# Designing a minibinder against a MoaD/ThiS family protein

The target was a MoaD/ThiS family protein from a Euryarchaeota archaeon.

Target sequence: MGMNKLKFTLKLFASFREAFGNSSVEYEMPEGSTAGDLVEEVLTTFPSLERFRGHVVVTINKQSVSPEIKVEEGDEVSILPPVSGG

Starting binder sequence: SLEGMSVNELMDRMDELMEETDGDPEYFDRVLRLMRRFLEIAREARESGGTSEEELRRRLRELVREAEEIAEELANQ

Predicted starting complex, target first:
């Protein structure tokens, strides 16, 4: 259902920035969505990012959060890729 | 200075370095490694029964020093 949506700023780096085509986007999800829901949606949307499953860190308002933490309207959210050697 | 910064101020500084280095893979990897260590320290500081406050502060000071070195290198490019 798309009846109640929340909007937040999603900041993206490296391969995530490349996949989205922007370093920052306004993102919408159903009210009640979690950081884990966000990661799942992003990884399923962009197959090139699937290799990062289980290895990303989500921050909300500059603090790392576990997957069950809810995103709220107007949050600043980042998805940090794993450290790579190349 | 290191000792005068709140966790939020340090997070802001790390975030700025992440933005400045995105697009330069070698520098970005260095900053990302520091940011991940920093986020881990911040999380442990919020959890009860974890690593001692003294050890967390020492690790934090090391990370900030490393971040400042990266910032200095970038300013000298």
């Amino acid at each position: 259902m798309g009846m109640n949506k929340l909007k937040f700023t999603l900041k993206l780096f490296a391969s995530f920035r490349e996949a989205f085509g922007n370093s920052s986007v306004e993102y919408e999800m159903p009210e009640g969505s979690t950081a884990g829901d966000l990661v799942e949606e992003v990884l399923t949307t962009f197959p090139s990012l699937e290799r990062f499953r289980g290895h990303v860190v989500v921050t909300i308002n500059k603090q790392s959060v576990s997957p069950e933490i809810k995103v709220e309207e107007g949050d600043e959210v980042s998805i940090l890729p794993p450290v790579s050697g190349g | 200075s290191l000792e005068g910064m709140s966790v939020n101020e340090l997070m802001d500084r790390m975030d700025e370095l992440m933005e400045e280095t995105d697009g330069d893979p070698e520098y970005f990897d260095r900053v990302l490694r520091l940011m991940r260590r920093f986020l881990e320290i911040a999380r442990e500081a919020r959890e009860s029964g974890g690593t001692s406050e003294e050890e967390l502060r020492r690790r934090l000071r090391e990370l900030v020093r490393e971040a400042e070195e990266i910032a200095e290198e970038l300013a000298n490019q």

All structures and outcomes described here were predicted by computation, and none was measured by experiment.

1. The first candidate, D29N, scored far below the starting design, which remained the reference, the best design so far. Asp29, on the binder's second helix, had only grazed the target's Val83, Ser84 and Gly85, yet with asparagine there the complex could not be modelled with confidence. The swap kept the shape and removed the negative charge, so the charge may have mattered, although such faint contacts did not explain so large a loss.

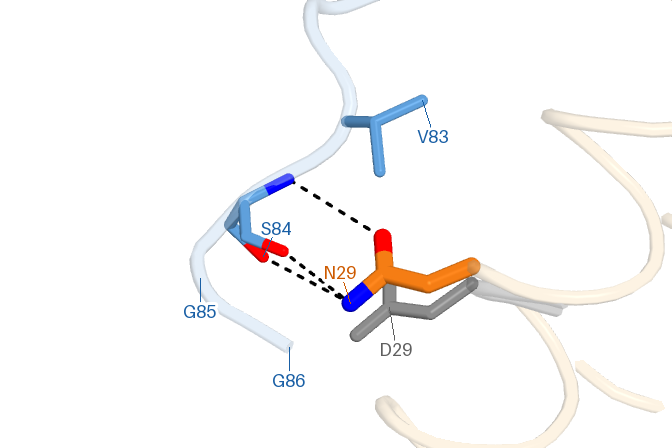
D29N beside the target's Val83, Ser84, Gly85 and Gly86, with the old side chain in gray, the new one in orange and target residues in blue. Throughout, dashed lines are the polar contacts of just the one model drawn; some don't hold up in repeat predictions, and the text doesn't count them.

2. With L39K, predicted affinity fell sharply. Leu39, also on the second helix, had rested against the target's Thr59 and Ser64. Lysine gave up that packing for a hydrogen bond to the backbone of the target's Lys62. Elsewhere, binder Asp29 gained contact with target Ser84, while binder Asp15 lost its salt bridge to target Lys11. The new bond was probably a poor exchange for nonpolar packing, especially as it brought a positive charge near another lysine.

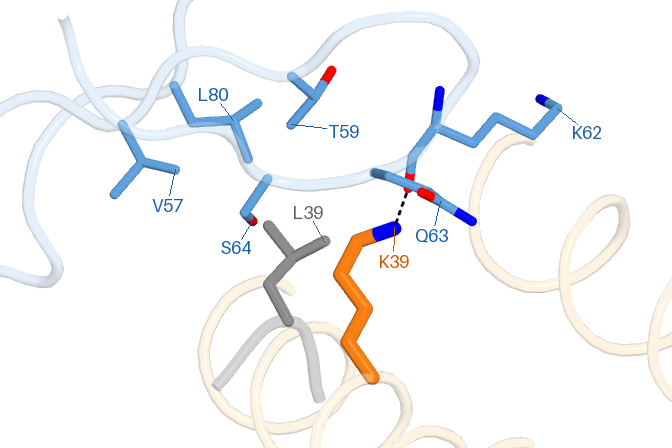
L39K among the target's Val57, Thr59, Lys62, Gln63, Ser64 and Leu80.

3. D22N was predicted to weaken binding. On the binder's first helix, Asp22 lay against the target's Phe13 and Arg17, hydrogen-bonded to the backbone of Ala14 and formed a salt bridge with Arg17. Asparagine preserved the packing and the hydrogen bond but not the salt bridge, and the bridge from binder Glu19 to target Lys11 also lapsed. The comparison suggested that the charge at position 22 contributed something beyond shape.

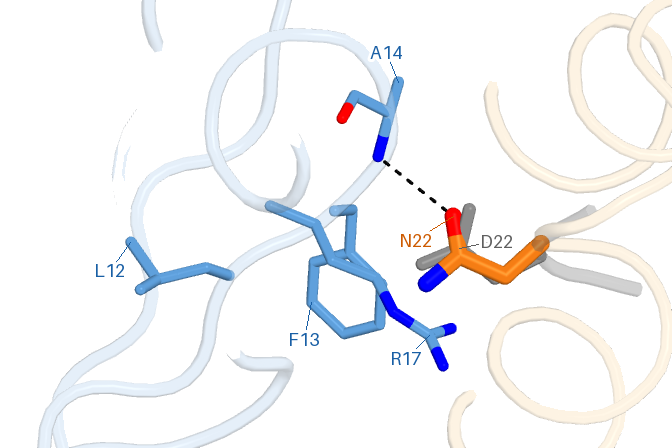
D22N with the target's Leu12, Phe13, Ala14 and Arg17.

4. The pair D12Y/F28Y scored far below the reference, and no reliable binding arrangement emerged. Binder Asp12 had formed a salt bridge with the target's Lys62, and binder Phe28 had nestled against Phe13, Ala14 and Pro81. One swap removed a charge partner, and the other added a hydroxyl to a ring in nonpolar surroundings. Either could have been responsible.

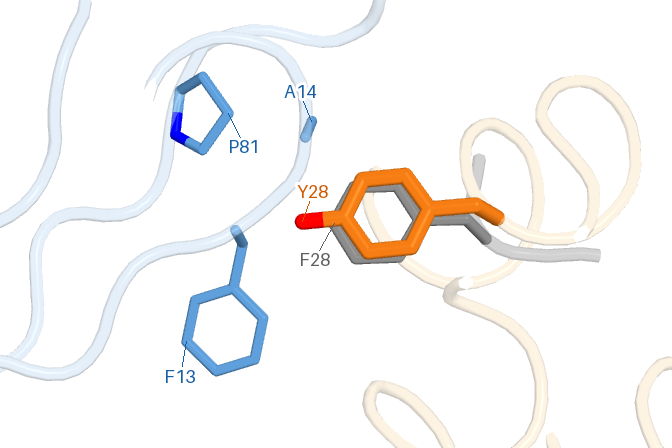
The F28Y swap beside the target's Phe13, Ala14 and Pro81.

5. D22S/L32I brought a steep fall in predicted affinity and left the binder's placement uncertain. Serine was shorter than Asp22 and had no charge to offer the target's Arg17. Binder Leu32 had lain against the target's Pro81 and Val83, and isoleucine, though just as hydrophobic, branches closer to the backbone and may have fitted differently. The effects of the two swaps could not be separated.

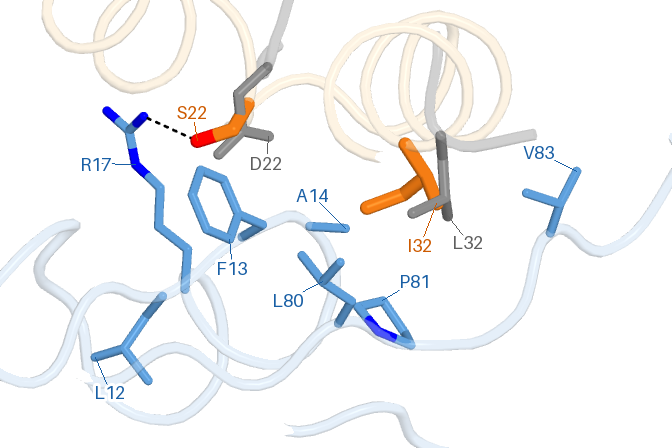
D22S and L32I with the target's Leu12, Phe13, Ala14, Arg17, Leu80, Pro81 and Val83.

6. R36F was predicted to strengthen binding and became the new reference. Arg36, on the second helix, had touched the target's Val57 and hydrogen-bonded to the backbone of His55, Leu80 and Pro81. Phenylalanine surrendered those bonds and settled against Val57, Leu80 and Val83. This patch apparently suited a nonpolar ring better than a charged group, which is costly to strip of water. Elsewhere, binder Asn8 met target Lys62 and binder Asp29 bonded to the backbone of Ser84. The gain came despite lost salt bridges from binder Asp15 to Lys62 and from Glu19 to Lys11, and despite binder Asp12 drawing near the target's like-charged Glu76.

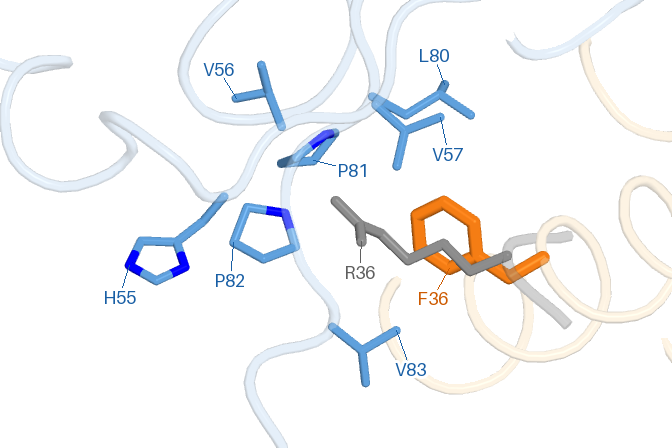
R36F among the target's His55, Val56, Val57, Leu80, Pro81, Pro82 and Val83.

7. Predicted affinity rose with A42Q/E69R, and both swaps were carried forward in the reference. Ala42, on the second helix, had made no lasting contact with the target, whereas the longer, polar glutamine reached the backbone of Lys62 and formed a hydrogen bond. Position 69, on the third helix, had no stable target contact as either glutamate or arginine. The new bond was the more visible explanation, but neither swap was tested alone.

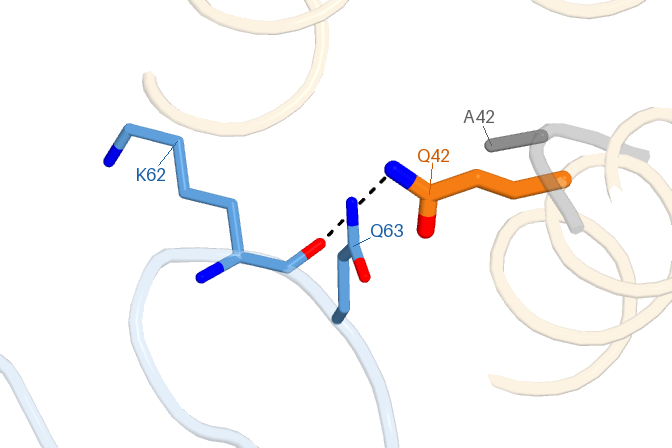
The A42Q swap next to the target's Lys62 and Gln63.

8. The candidate D29S/M35F scored below the reference. Serine kept the hydrogen bond that Asp29 had made to the backbone of the target's Ser84, and Phe35 pressed against Leu80, which Met35 had only brushed. However, binder Phe28 lost contact with the target's Pro81. The bulky new ring may have disturbed the neighbouring packing, or the missing charge at position 29 may have mattered.

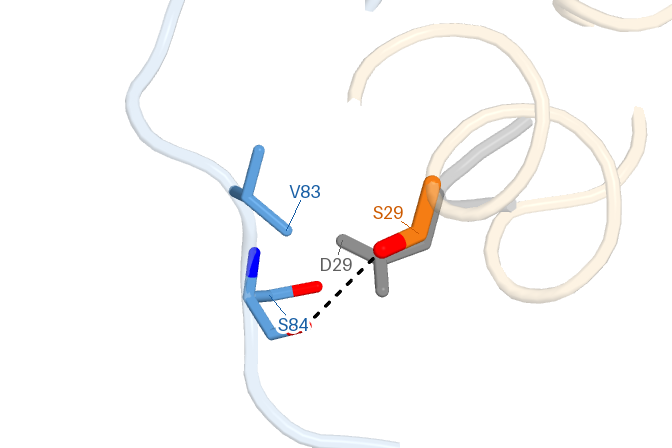
The D29S swap beside the target's Val83 and Ser84.

9. R43K left predicted affinity essentially unchanged, and the reference stood. Arg43, on the second helix, had only skimmed the target's Ser64, and lysine made no persistent contact. The swap conserved the positive charge, and the faint contact it gave up seemed to count for little.

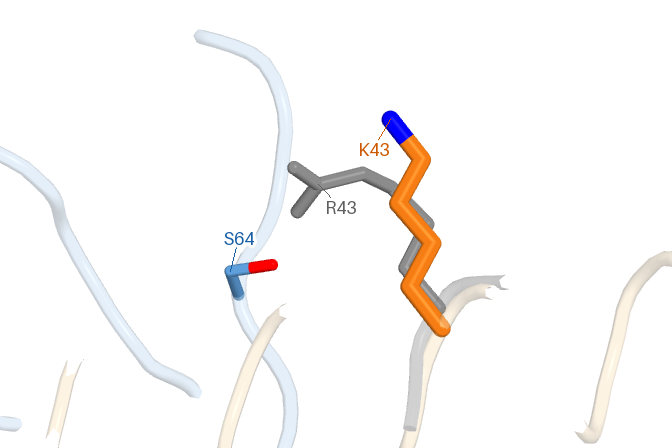
R43K near the target's Ser64.

10. R46Y scored about level with the reference and was not adopted. Arg46, farther along the same helix, had leaned on the target's Gln63, while tyrosine found no regular partner. Losing both the contact and the charge without a clear penalty suggested that this position added little to the interface.

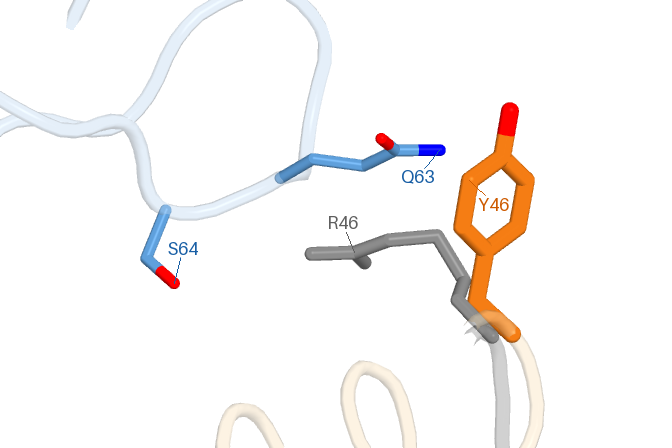
R46Y near the target's Gln63 and Ser64.

11. Q42V was predicted to weaken binding greatly. Binder Gln42 had hydrogen-bonded to the backbone of the target's Lys62, but valine was short, lacked a polar group and made no sustained contact. Like the original alanine, it could not supply that bond, and its branched side chain is also less suited to a helix. Because Arg69 stayed in place, the result supported a contribution from glutamine itself.

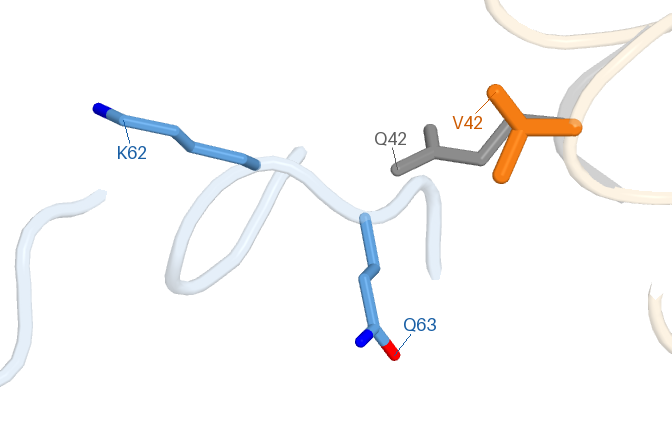
Q42V beside the target's Lys62 and Gln63.

12. With D22L, the candidate scored far below the reference and gave no trustworthy model of the complex. Leucine branches at the same point as aspartate, but its tip is nonpolar. It could offer neither the salt bridge to the target's Arg17 nor the hydrogen bond to the Ala14 backbone. Asparagine had kept that bond and suffered less, which suggested that both interactions counted.

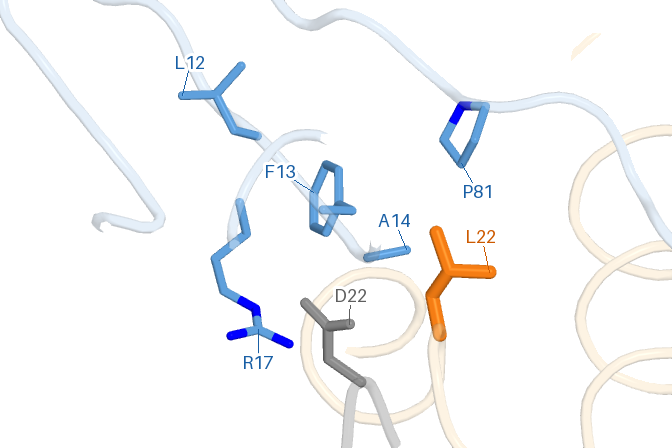
D22L laid onto the earlier design's pose, with the target's Leu12, Phe13, Ala14, Arg17 and Pro81.

13. Predicted affinity also dropped steeply with D22V, and the binder's position on the target was again unresolved. Valine was smaller than leucine but equally unable to replace the polar interactions of Asp22 with the target's Ala14 and Arg17. Excess bulk was therefore unlikely to be the whole problem at this position.

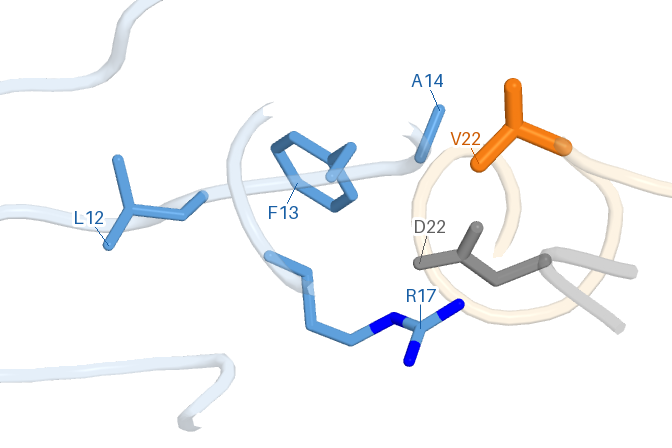
D22V laid onto the earlier design's pose, with the target's Leu12, Phe13, Ala14 and Arg17.

14. R33F made no appreciable difference to predicted binding, so arginine stayed. Arg33, on the second helix, had rested on the target's Val83. Phenylalanine touched that residue only lightly, while binder Asp29 gained some packing against Ser84. The same exchange had helped at position 36, but here the ring apparently found no comparable nonpolar patch to cover.

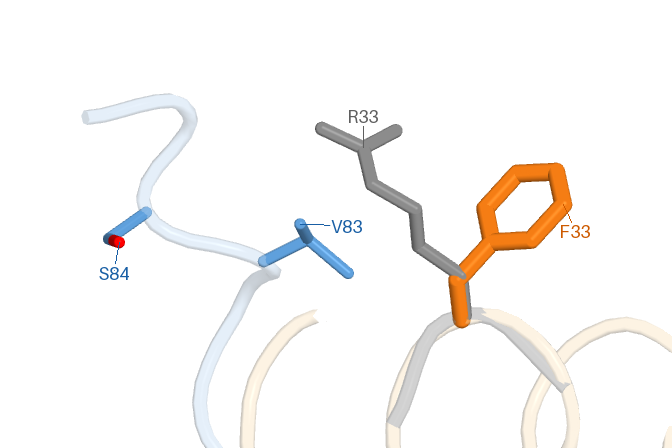
R33F beside the target's Val83 and Ser84.

15. D29A/R46K scored well below the reference, by a large margin. Alanine lost the hydrogen bond from Asp29 to the backbone of the target's Ser84, while Lys46 formed one with Gln63, against which arginine had simply rested. Among smaller shifts, binder Asp15 regained its salt bridge to Lys62, Met18 reached Leu80, and Asn8 parted from Lys62. The swaps were not separated, but position 46 had tolerated tyrosine and every candidate lacking Asp29 had fared worse, making D29A the likelier cause.

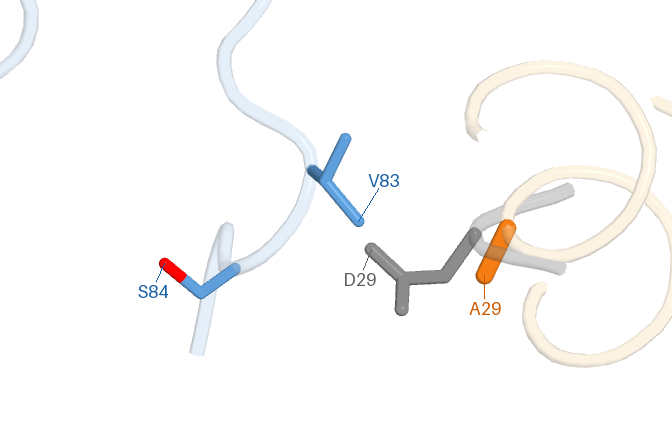
The D29A swap beside the target's Val83 and Ser84.

16. For D22F, the prediction was much weaker binding, with no dependable placement of the binder. An aromatic ring might in principle pair with the target's Phe13 or Arg17, but it could not reproduce the salt bridge or backbone hydrogen bond of Asp22. Together with leucine and valine, it pointed to a site that needed a compact, polar and preferably acidic group.

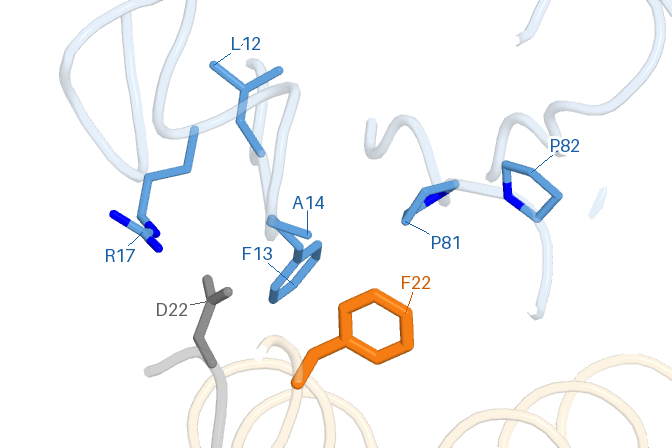
D22F laid onto the earlier design's pose, with the target's Leu12, Phe13, Ala14, Arg17, Pro81 and Pro82.

17. D15M scored above the reference and replaced it. Asp15, on the first helix, had formed a salt bridge with the target's Lys11 but also sat close to the negatively charged Glu76. Methionine gave up both relationships and lay against the target's Phe13, while binder Leu39 gained packing against Ser64. Relief from charge repulsion, together with a flexible nonpolar chain against the aromatic ring, probably outweighed the lost bridge.

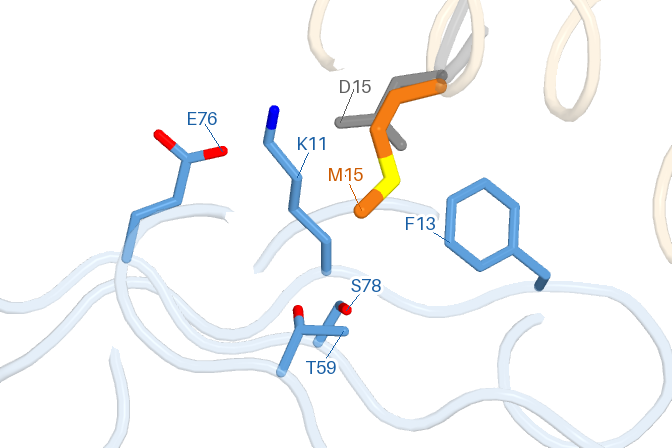
D15M among the target's Lys11, Phe13, Thr59, Glu76 and Ser78.

18. Predicted affinity held about steady with R46I, and the reference was retained. Isoleucine made only glancing contact with the target's Gln63, where Arg46 had packed more fully. As with tyrosine, loosening this contact had little effect, consistent with a tolerant position at the rim of the interface.

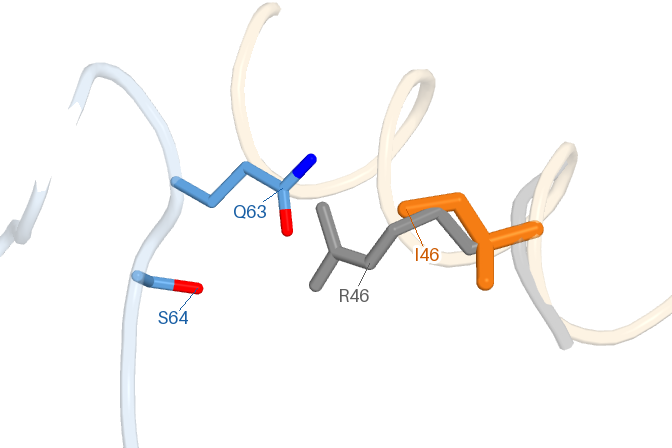
R46I near the target's Gln63 and Ser64.

19. S48T scored on a par with the reference and was not kept. Neither serine nor threonine at this position on the second helix made a lasting contact with the target. The extra methyl group presumably had nothing there to meet or obstruct.

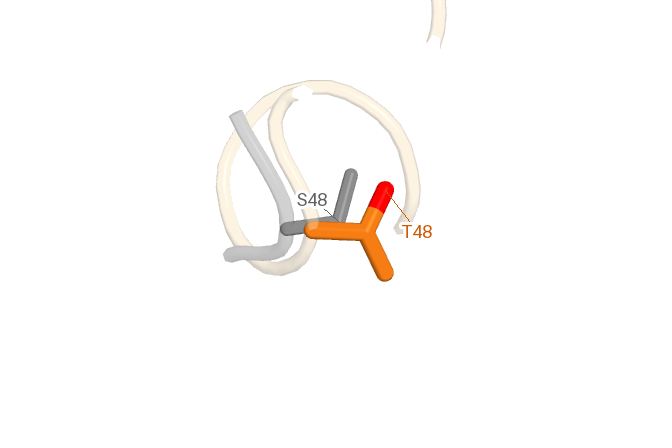
S48T on the binder, with no target residue close enough to be drawn.

The best design overall was candidate 17, which carried D15M/R36F/A42Q/E69R. It scored far above the starting design, and its interface was predicted with confidence.

Final binder sequence: SLEGMSVNELMDRMMELMEETDGDPEYFDRVLRLMFRFLEIQREARESGGTSEEELRRRLRELVREAERIAEELANQ

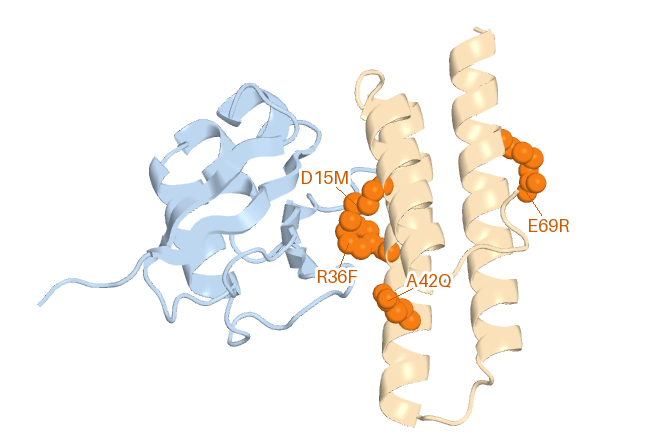
The whole final complex, with the target in pale blue, the binder in pale orange and the side chains that differ from the start as orange spheres.

Against this target, the predictions favored nonpolar side chains across the middle of the interface. Binder Phe36 covered the target's Val57, Leu80 and Val83, and Met15 joined Met18 against Phe13. Both outperformed charged residues that had made hydrogen bonds or a salt bridge. Leu39 suited the surface at Thr59 and Ser64 far better than lysine did. Phe28, against Phe13, Ala14 and Pro81, and Leu32, against Pro81 and Val83, completed this surface, although they were changed only in paired swaps.

Around that packing, the predictions favored specific polar partners. Binder position 22 needed aspartate, facing the target's Arg17 and the Ala14 backbone. Position 29 did best with aspartate beside Ser84, and position 42 with a glutamine long enough to reach the Lys62 backbone. The target's Lys62 also held a salt bridge with binder Asp12, whose separate contribution was not established.

The changes to avoid, according to the predictions, were nonpolar residues at binder position 22, loss of the acid at 22 or 29, valine at 42, and charged side chains at 15, 36 or 39 where a nonpolar one could pack. The single swaps tried at positions 33, 43, 46 and 48 offered little to gain or lose.